The target was a gamma-glutamylcyclotransferase family protein.

Target sequence: MDVEEELITIFVYGTLKRGDCRHHVVSRFHFLGEAVTQPVYRLFHLGSYPGLVEVAEDGSEVQGELYAIDPERIREVDEIEGVEAGLYQRVPVQLQSPWRISGAETYLYLGDVSHAKDLGTHWEVAES

Starting minibinder sequence: MMTEDEYMLEWIKLYLRAIKIAKPEELEWLKRLHERFLKAIRALDFDELDEVIKEIEKFIEEN

Folding the sequences together gives this model.
Amino acid sequence: MDVEEELITIFVYGTLKRGDCRHHVVSRFHFLGEAVTQPVYRLFHLGSYPGLVEVAEDGSEVQGELYAIDPERIREVDEIEGVEAGLYQRVPVQLQSPWRISGAETYLYLGDVSHAKDLGTHWEVAES
Amino acid sequence: MMTEDEYMLEWIKLYLRAIKIAKPEELEWLKRLHERFLKAIRALDFDELDEVIKEIEKFIEEN
Repeated sequence: MDVEEELITIFVYGTLKRGDCRHHVVSRFHFLGEAVTQPVYRLFHLGSYPGLVEVAEDGSEVQGELYAIDPERIREVDEIEGVEAGLYQRVPVQLQSPWRISGAETYLYLGDVSHAKDLGTHWEVAES
Repeated sequence: MMTEDEYMLEWIKLYLRAIKIAKPEELEWLKRLHERFLKAIRALDFDELDEVIKEIEKFIEEN
């Protein structure tokens, strides 16, 4: 009867957000609310999608959304985010209150951002 | 006395359990209860947090 403990909480900040082009991937899972990261990240424009990276200083408070996802479905999200190809890595994310110990994970971009535009706090949703 | 973080951990477990057992007509009520919880946790309104948790616990026990 502990099926609820199997759900994984994922912070999404890019194309998976409500109203964006890939939202259908998470739309069948449970939306938990809007969240903001601790200022230990930067968000970069990588073309048709964004990338989140960890930084030691001068980070941004990045805006996003939290979803609860069945563990058996997380492979689908990982595949879309290119985890096997080494494009992104799913890792714990540091969020601000009230989500500090939510156990949430996010997708960190593993590529080079030295020439990418810094987006600050959020990725613009195409249909907002 | 529970901390803000302990309230959030407890709430996530209860809310996801309630959603799985709810009838379709009960989902809107649960969504509103979730919104009450989020408003209360942001305000650190511990009396309201206790009340919302009691309401969802009662819902779960009665299903």

All structures and binding outcomes described here were predicted by computation, and none was measured in an experiment.

## Mutant 1: E4Q

With E4Q, in the binder's first helix, predicted binding stayed about level. The glutamate had hydrogen-bonded to target S97, whereas the glutamine rested against target P98. Neither that bond nor the negative charge seemed essential, and the starting design remained the running best.

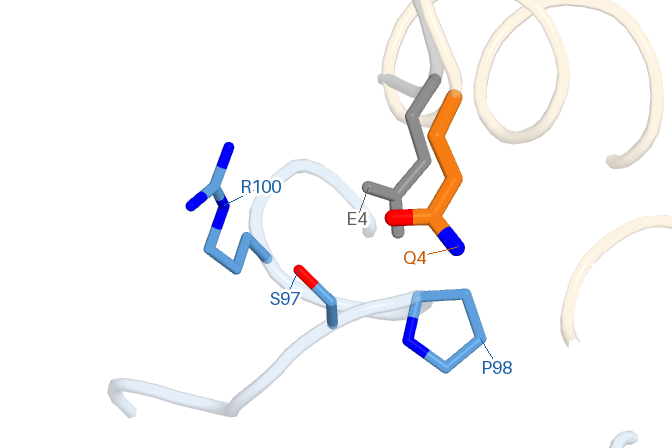
E4Q is shown beside target S97, P98 and R100, with the old side chain gray, the new one orange and target residues blue. Each close-up shows one of several predicted models, with close polar atoms joined by dashes; a bond that most other predictions lack is treated as absent in the text.

## Mutant 2: L9N

The L9N mutation left the modelled interaction essentially undisturbed. Asparagine lay against target I101 as leucine had, suggesting that this first-helix position did not need a hydrophobic residue. Binder I19 and K20 also reached target L7, and binder L27 met target H30, but without net benefit, and the mutation was not kept.

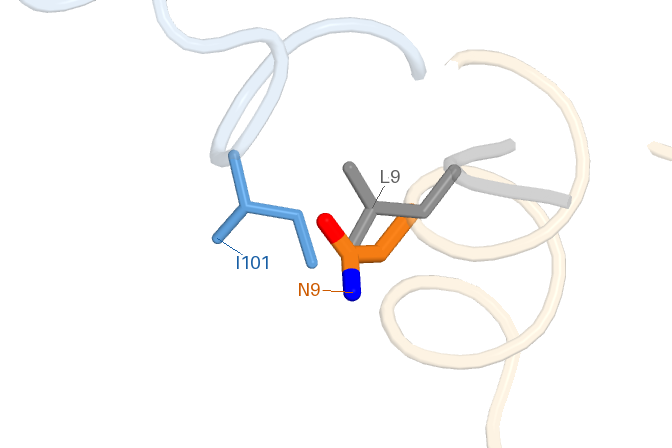
L9N is shown with target I101.

## Mutant 3: D5I

After D5I, the predicted affinity for the target was lower. The aspartate, in the first helix, had touched target I101. Isoleucine might seem a natural partner for that hydrophobic residue, but the mutant could not be placed reliably on the target, so no new contacts were available to explain the loss. D5 stayed.

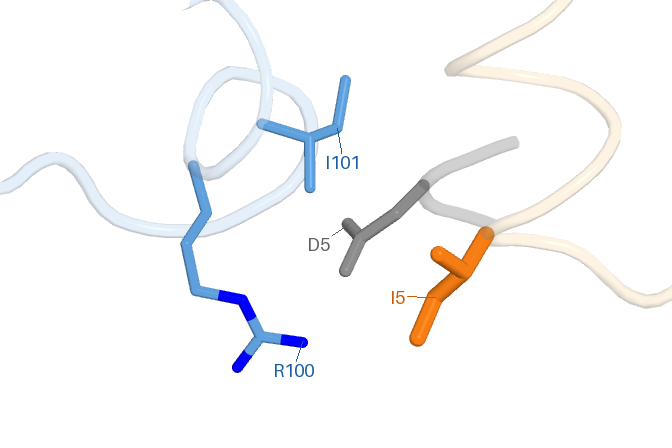
D5I is shown with target R100 and I101.

## Mutant 4: M8E

When it came to M8E, computed binding got worse. The methionine had extended from the first helix onto the rings of target P98 and W99, while the glutamate mutant had no dependable binding geometry. A charge was probably costly against these largely nonpolar rings. The starting design remained the running best.

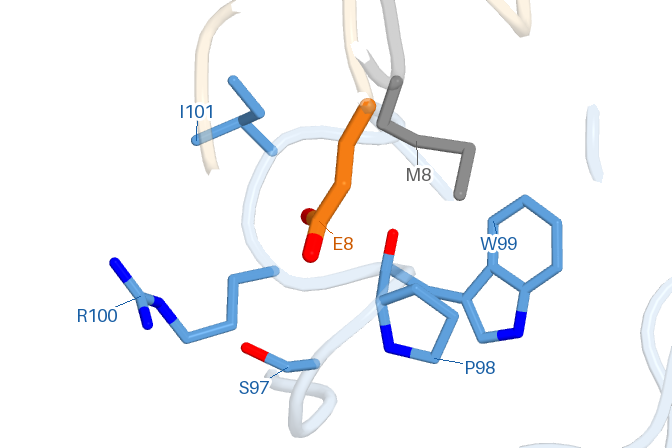
M8E is shown with the target loop from S97 to I101.

## Mutant 5: L9E and I19L

The predicted affinity of the L9E and I19L double mutant increased. At position 9, glutamate preserved the contact with target I101. Farther along the first helix, I19 had only grazed target H30, whereas leucine settled against both H30 and L7 of the target. Binder K20 also gained a contact with target L7.

Leucine branches farther from the backbone than isoleucine and may have fitted this patch better. However, similar L7 contacts had brought no gain in the L9N mutant, and neither of the paired mutations was tested alone. Both were carried forward in the new running best.

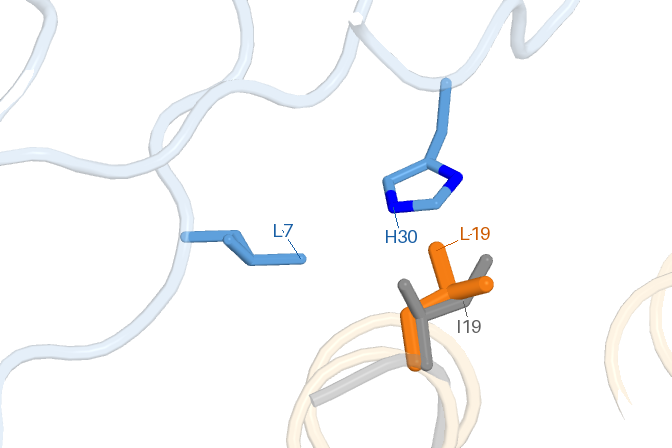
I19L is shown with target L7 and H30, with the old binder laid onto the new pose.

## Mutant 6: M8N and E9Q

With M8N and E9Q together, predicted binding went down. N8 still touched target P98 and W99, and Q9 still touched target I101. They also added hydrogen bonds to the target backbone, at P98 and I101 respectively, while binder E4 and D5 gained contacts on the same loop.

Elsewhere, binder Y15, L19 and L38 lost their respective contacts with target L32, L7 and W99. The new polar bonds may not have repaid this loss of hydrophobic packing. Neither mutation was kept.

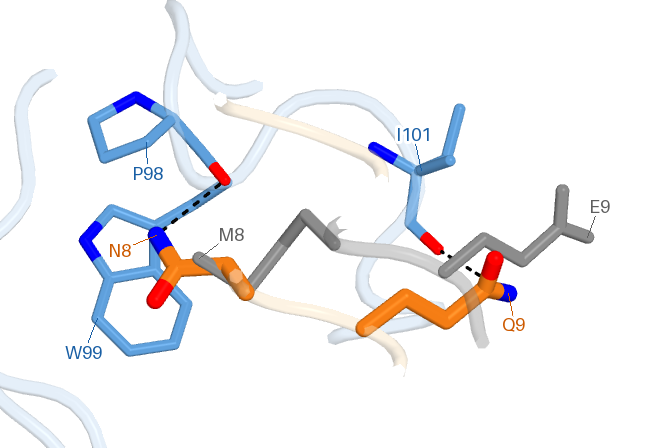
M8N and E9Q are shown with target P98, W99 and I101.

## Mutant 7: M8V

Due to M8V, the modelled interaction was weakened. Valine held on to target P98 but lost the methionine's contact with target W99. Hydrophobic character alone thus seemed insufficient, perhaps because a side chain that branches next to the backbone sat awkwardly in this helix. The running best was unchanged.

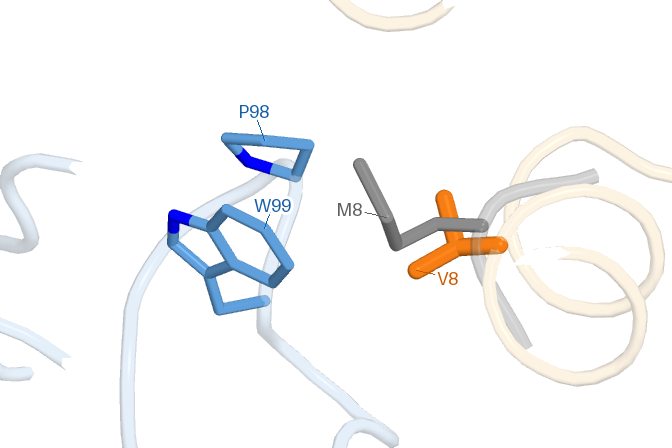
M8V is shown with target P98 and W99.

## Mutant 8: M8A

After M8A, the predicted affinity was higher. The binder shifted on the target, and alanine, despite its size, touched both target P98 and W99. Binder E4 now packed against target S97 and P98, and binder D5 against S97. In exchange, binder Y15 left target L32, and binder L19 and K20 left target L7.

A lone methyl group plausibly let this end of the helix approach the target loop more closely. Alanine also favors helices more than methionine does, whereas glutamate, asparagine and valine favor them less. M8A joined the running best.

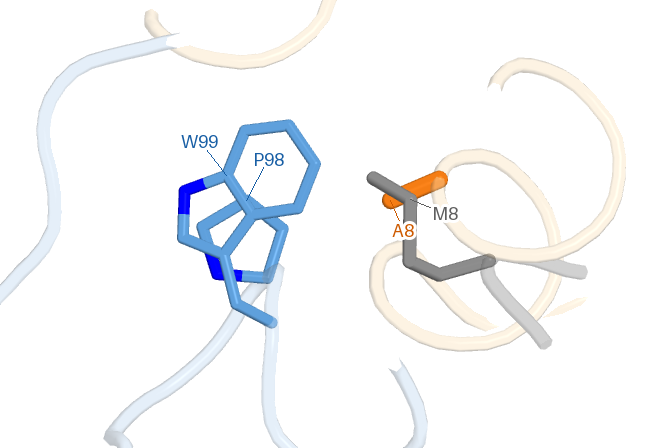
M8A is shown with target P98 and W99.

## Mutant 9: H34N

As for H34N, in the second helix, computed binding stayed about where it was. Histidine had leaned on target L32 and hydrogen-bonded to its backbone. Asparagine bonded to the backbone of both F31 and L32 in that target strand, apparently filling the same polar role. Some first-helix contacts were exchanged without net effect, and H34 was retained.

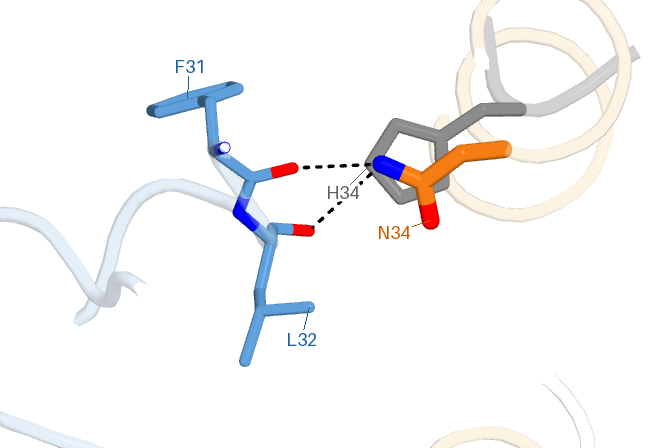
H34N is shown with target F31 and L32.

## Mutant 10: H34F

The H34F mutant's predicted affinity decreased sharply. Phenylalanine lay against target F31 and L32 but could not reproduce the histidine's hydrogen bond, and binder L38 lost contact with target G33 and W99. The larger ring may have covered a polar backbone group without satisfying it, while also disturbing the neighboring leucine. The mutation was dropped.

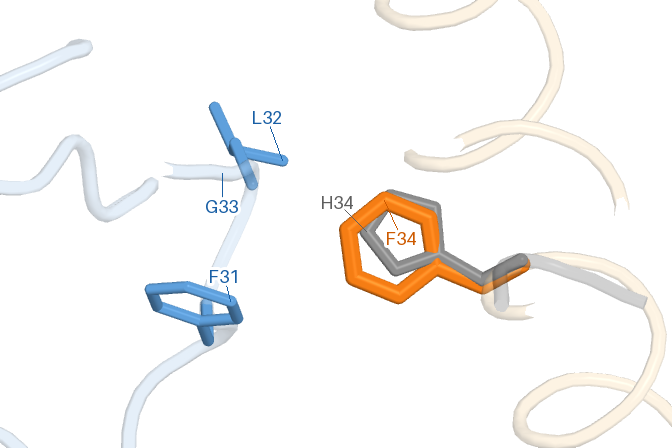
H34F is shown with target F31, L32 and G33.

## Mutant 11: H34W and L38Y

With H34W and L38Y, predicted binding went down steeply. Tryptophan touched target F31 and L32 and kept a hydrogen bond to the L32 backbone. One helical turn away, tyrosine kept the leucine's contact with target G33 and bonded to the backbone of target E34, but no longer met target W99.

Backbone hydrogen bonds were therefore not enough. Two bulky rings may have fitted poorly against the strand, although their separate effects were unknown. Neither was carried forward.

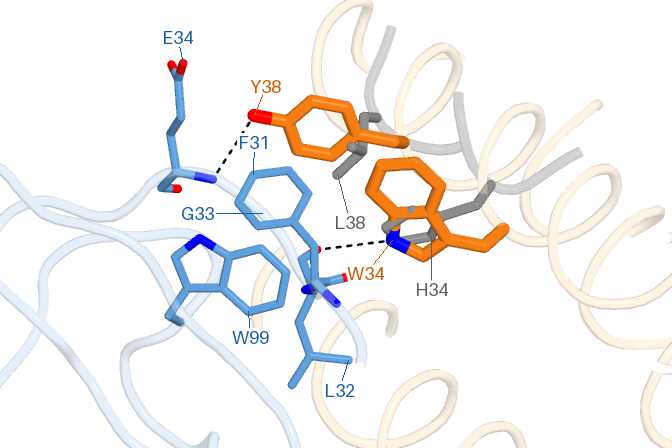
H34W and L38Y are shown with target F31, L32, G33, E34 and W99.

## Mutant 12: I12W

Due to I12W, the modelled interaction was severely undermined. Isoleucine, midway along the first helix, had contacted target L32 and W99. Tryptophan touched these as well as target T9 and S102. Binder K13 and K20 also reached target E4 and V3 respectively, while binder L38 lost target G33.

The contacts alone did not explain so large a loss. The indole may have been too bulky for the site and altered how the helices sat. I12 stayed.

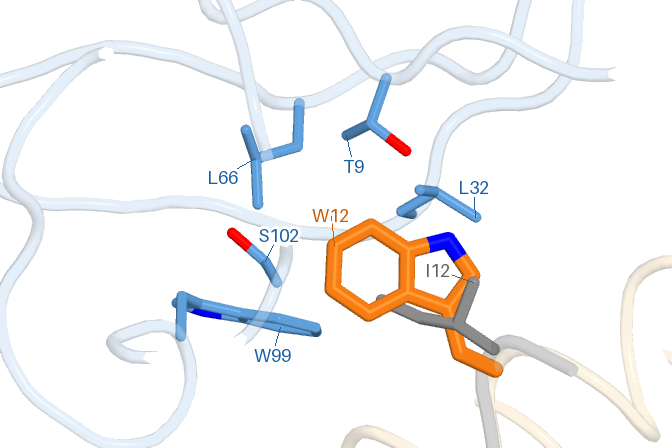
I12W is shown with target T9, L32, L66, W99 and S102.

## Mutant 13: L16K

After L16K, the predicted affinity for the target was higher. This first-helix leucine had packed against target L7, H30 and A68. Lysine instead lay along target E6 and L7 and hydrogen-bonded to target T9 and the L7 backbone. Binder Y15 and L19 regained target L32 and L7 respectively, and binder I12 traded target L32 for S102.

Lysine probably suited the site because its hydrocarbon stem could pack while its amino group reached polar partners. The acidic target loop nearby may also have favored a positive charge. L16K was added to the running best.

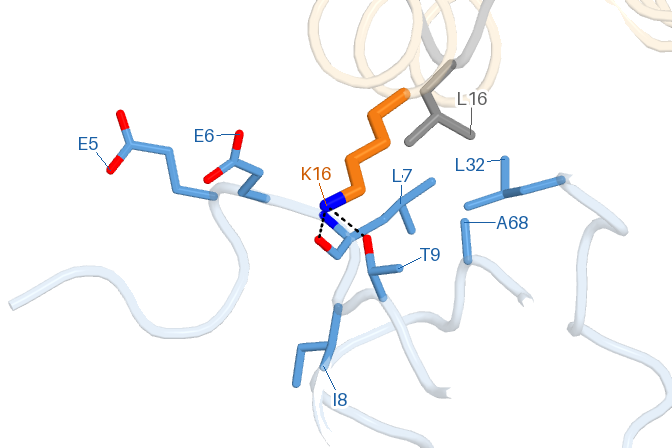
L16K is shown with target E5 through T9, L32 and A68.

## Mutant 14: I12L

When it came to I12L, computed binding stayed much the same. Leucine kept the isoleucine's contacts with target W99 and S102 and added target L32. Taken with the tryptophan result, this suggested that the site tolerated a change in branching better than added bulk. The running best kept I12.

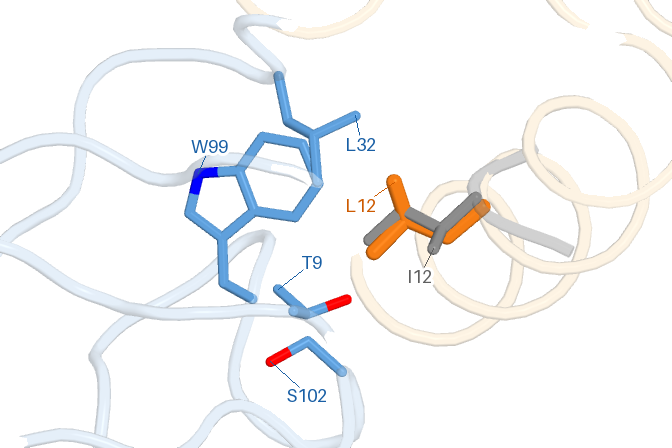
I12L is shown with target T9, L32, W99 and S102.

## Mutant 15: L38A

The L38A mutant's predicted affinity decreased. Leucine had bridged G33 in the target strand and W99 in the target loop, whereas alanine made no lasting contact with the target. Unlike at position 8, trimming to a methyl group apparently removed packing without any compensation. L38 was retained.

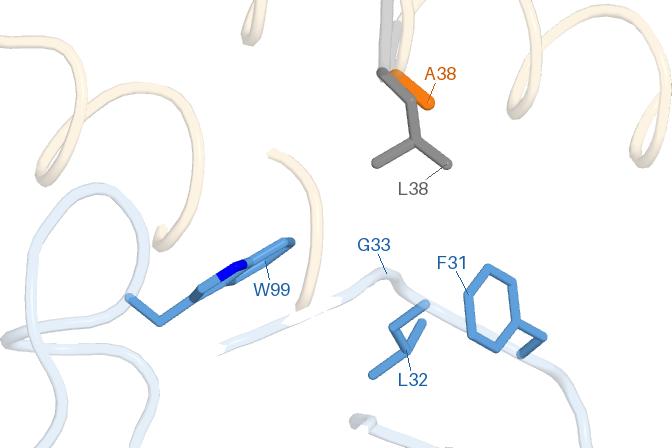
L38A is shown with target F31, L32, G33 and W99.

## Mutant 16: D5F

With D5F, predicted binding fell a long way. In the running best, the aspartate nestled against the target loop, hydrogen-bonding to S97 and the backbone of W99 and R100, and forming a salt bridge with R100. Phenylalanine kept only packing contacts with target P98, R100 and I101, and binder E4 came away from target S97 and P98.

The loss most likely reflected a polar network that a carboxylate could support and a hydrocarbon ring could not. It agreed with the earlier D5I result, and D5 stayed.

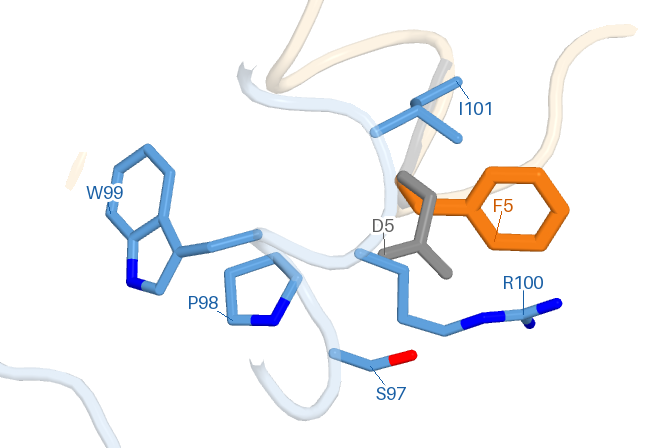
D5F is shown with target S97, P98, W99, R100 and I101.

## The final design

The best design overall was mutant 13, which carried M8A, L9E, L16K and I19L. It was predicted to bind far better than the starting design, and its interface was modelled with confidence.

Final sequence: MMTEDEYAEEWIKLYKRALKIAKPEELEWLKRLHERFLKAIRALDFDELDEVIKEIEKFIEEN

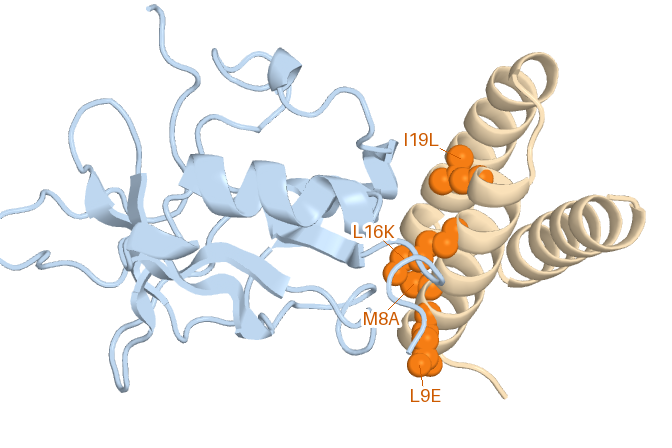
The whole final complex is shown with the target pale blue, the binder pale orange and the side chains that differ from the start as orange spheres.

## What the predictions favored

Along the target loop from S97 to S102, the predictions favored aspartate at binder position 5 for hydrogen bonds and a salt bridge, alanine at 8 against target P98 and W99, and a medium-sized aliphatic residue at 12. Binder positions 4 and 9 were more permissive. Near target L7 and T9, lysine at binder position 16 was preferred to leucine, while leucine at 19 was favored in combination with glutamate at 9.

On the second helix, the predictions favored a compact polar residue at 34, either histidine or asparagine, to bond to the target strand's backbone, and leucine at 38 to span target G33 and W99.

The changes to avoid were hydrophobic replacements at binder position 5, glutamate or valine at 8, large aromatic rings at 12 or 34, and truncation at 38. Additional contacts did not reliably improve predicted binding, and the size and polarity of each side chain appeared to matter more.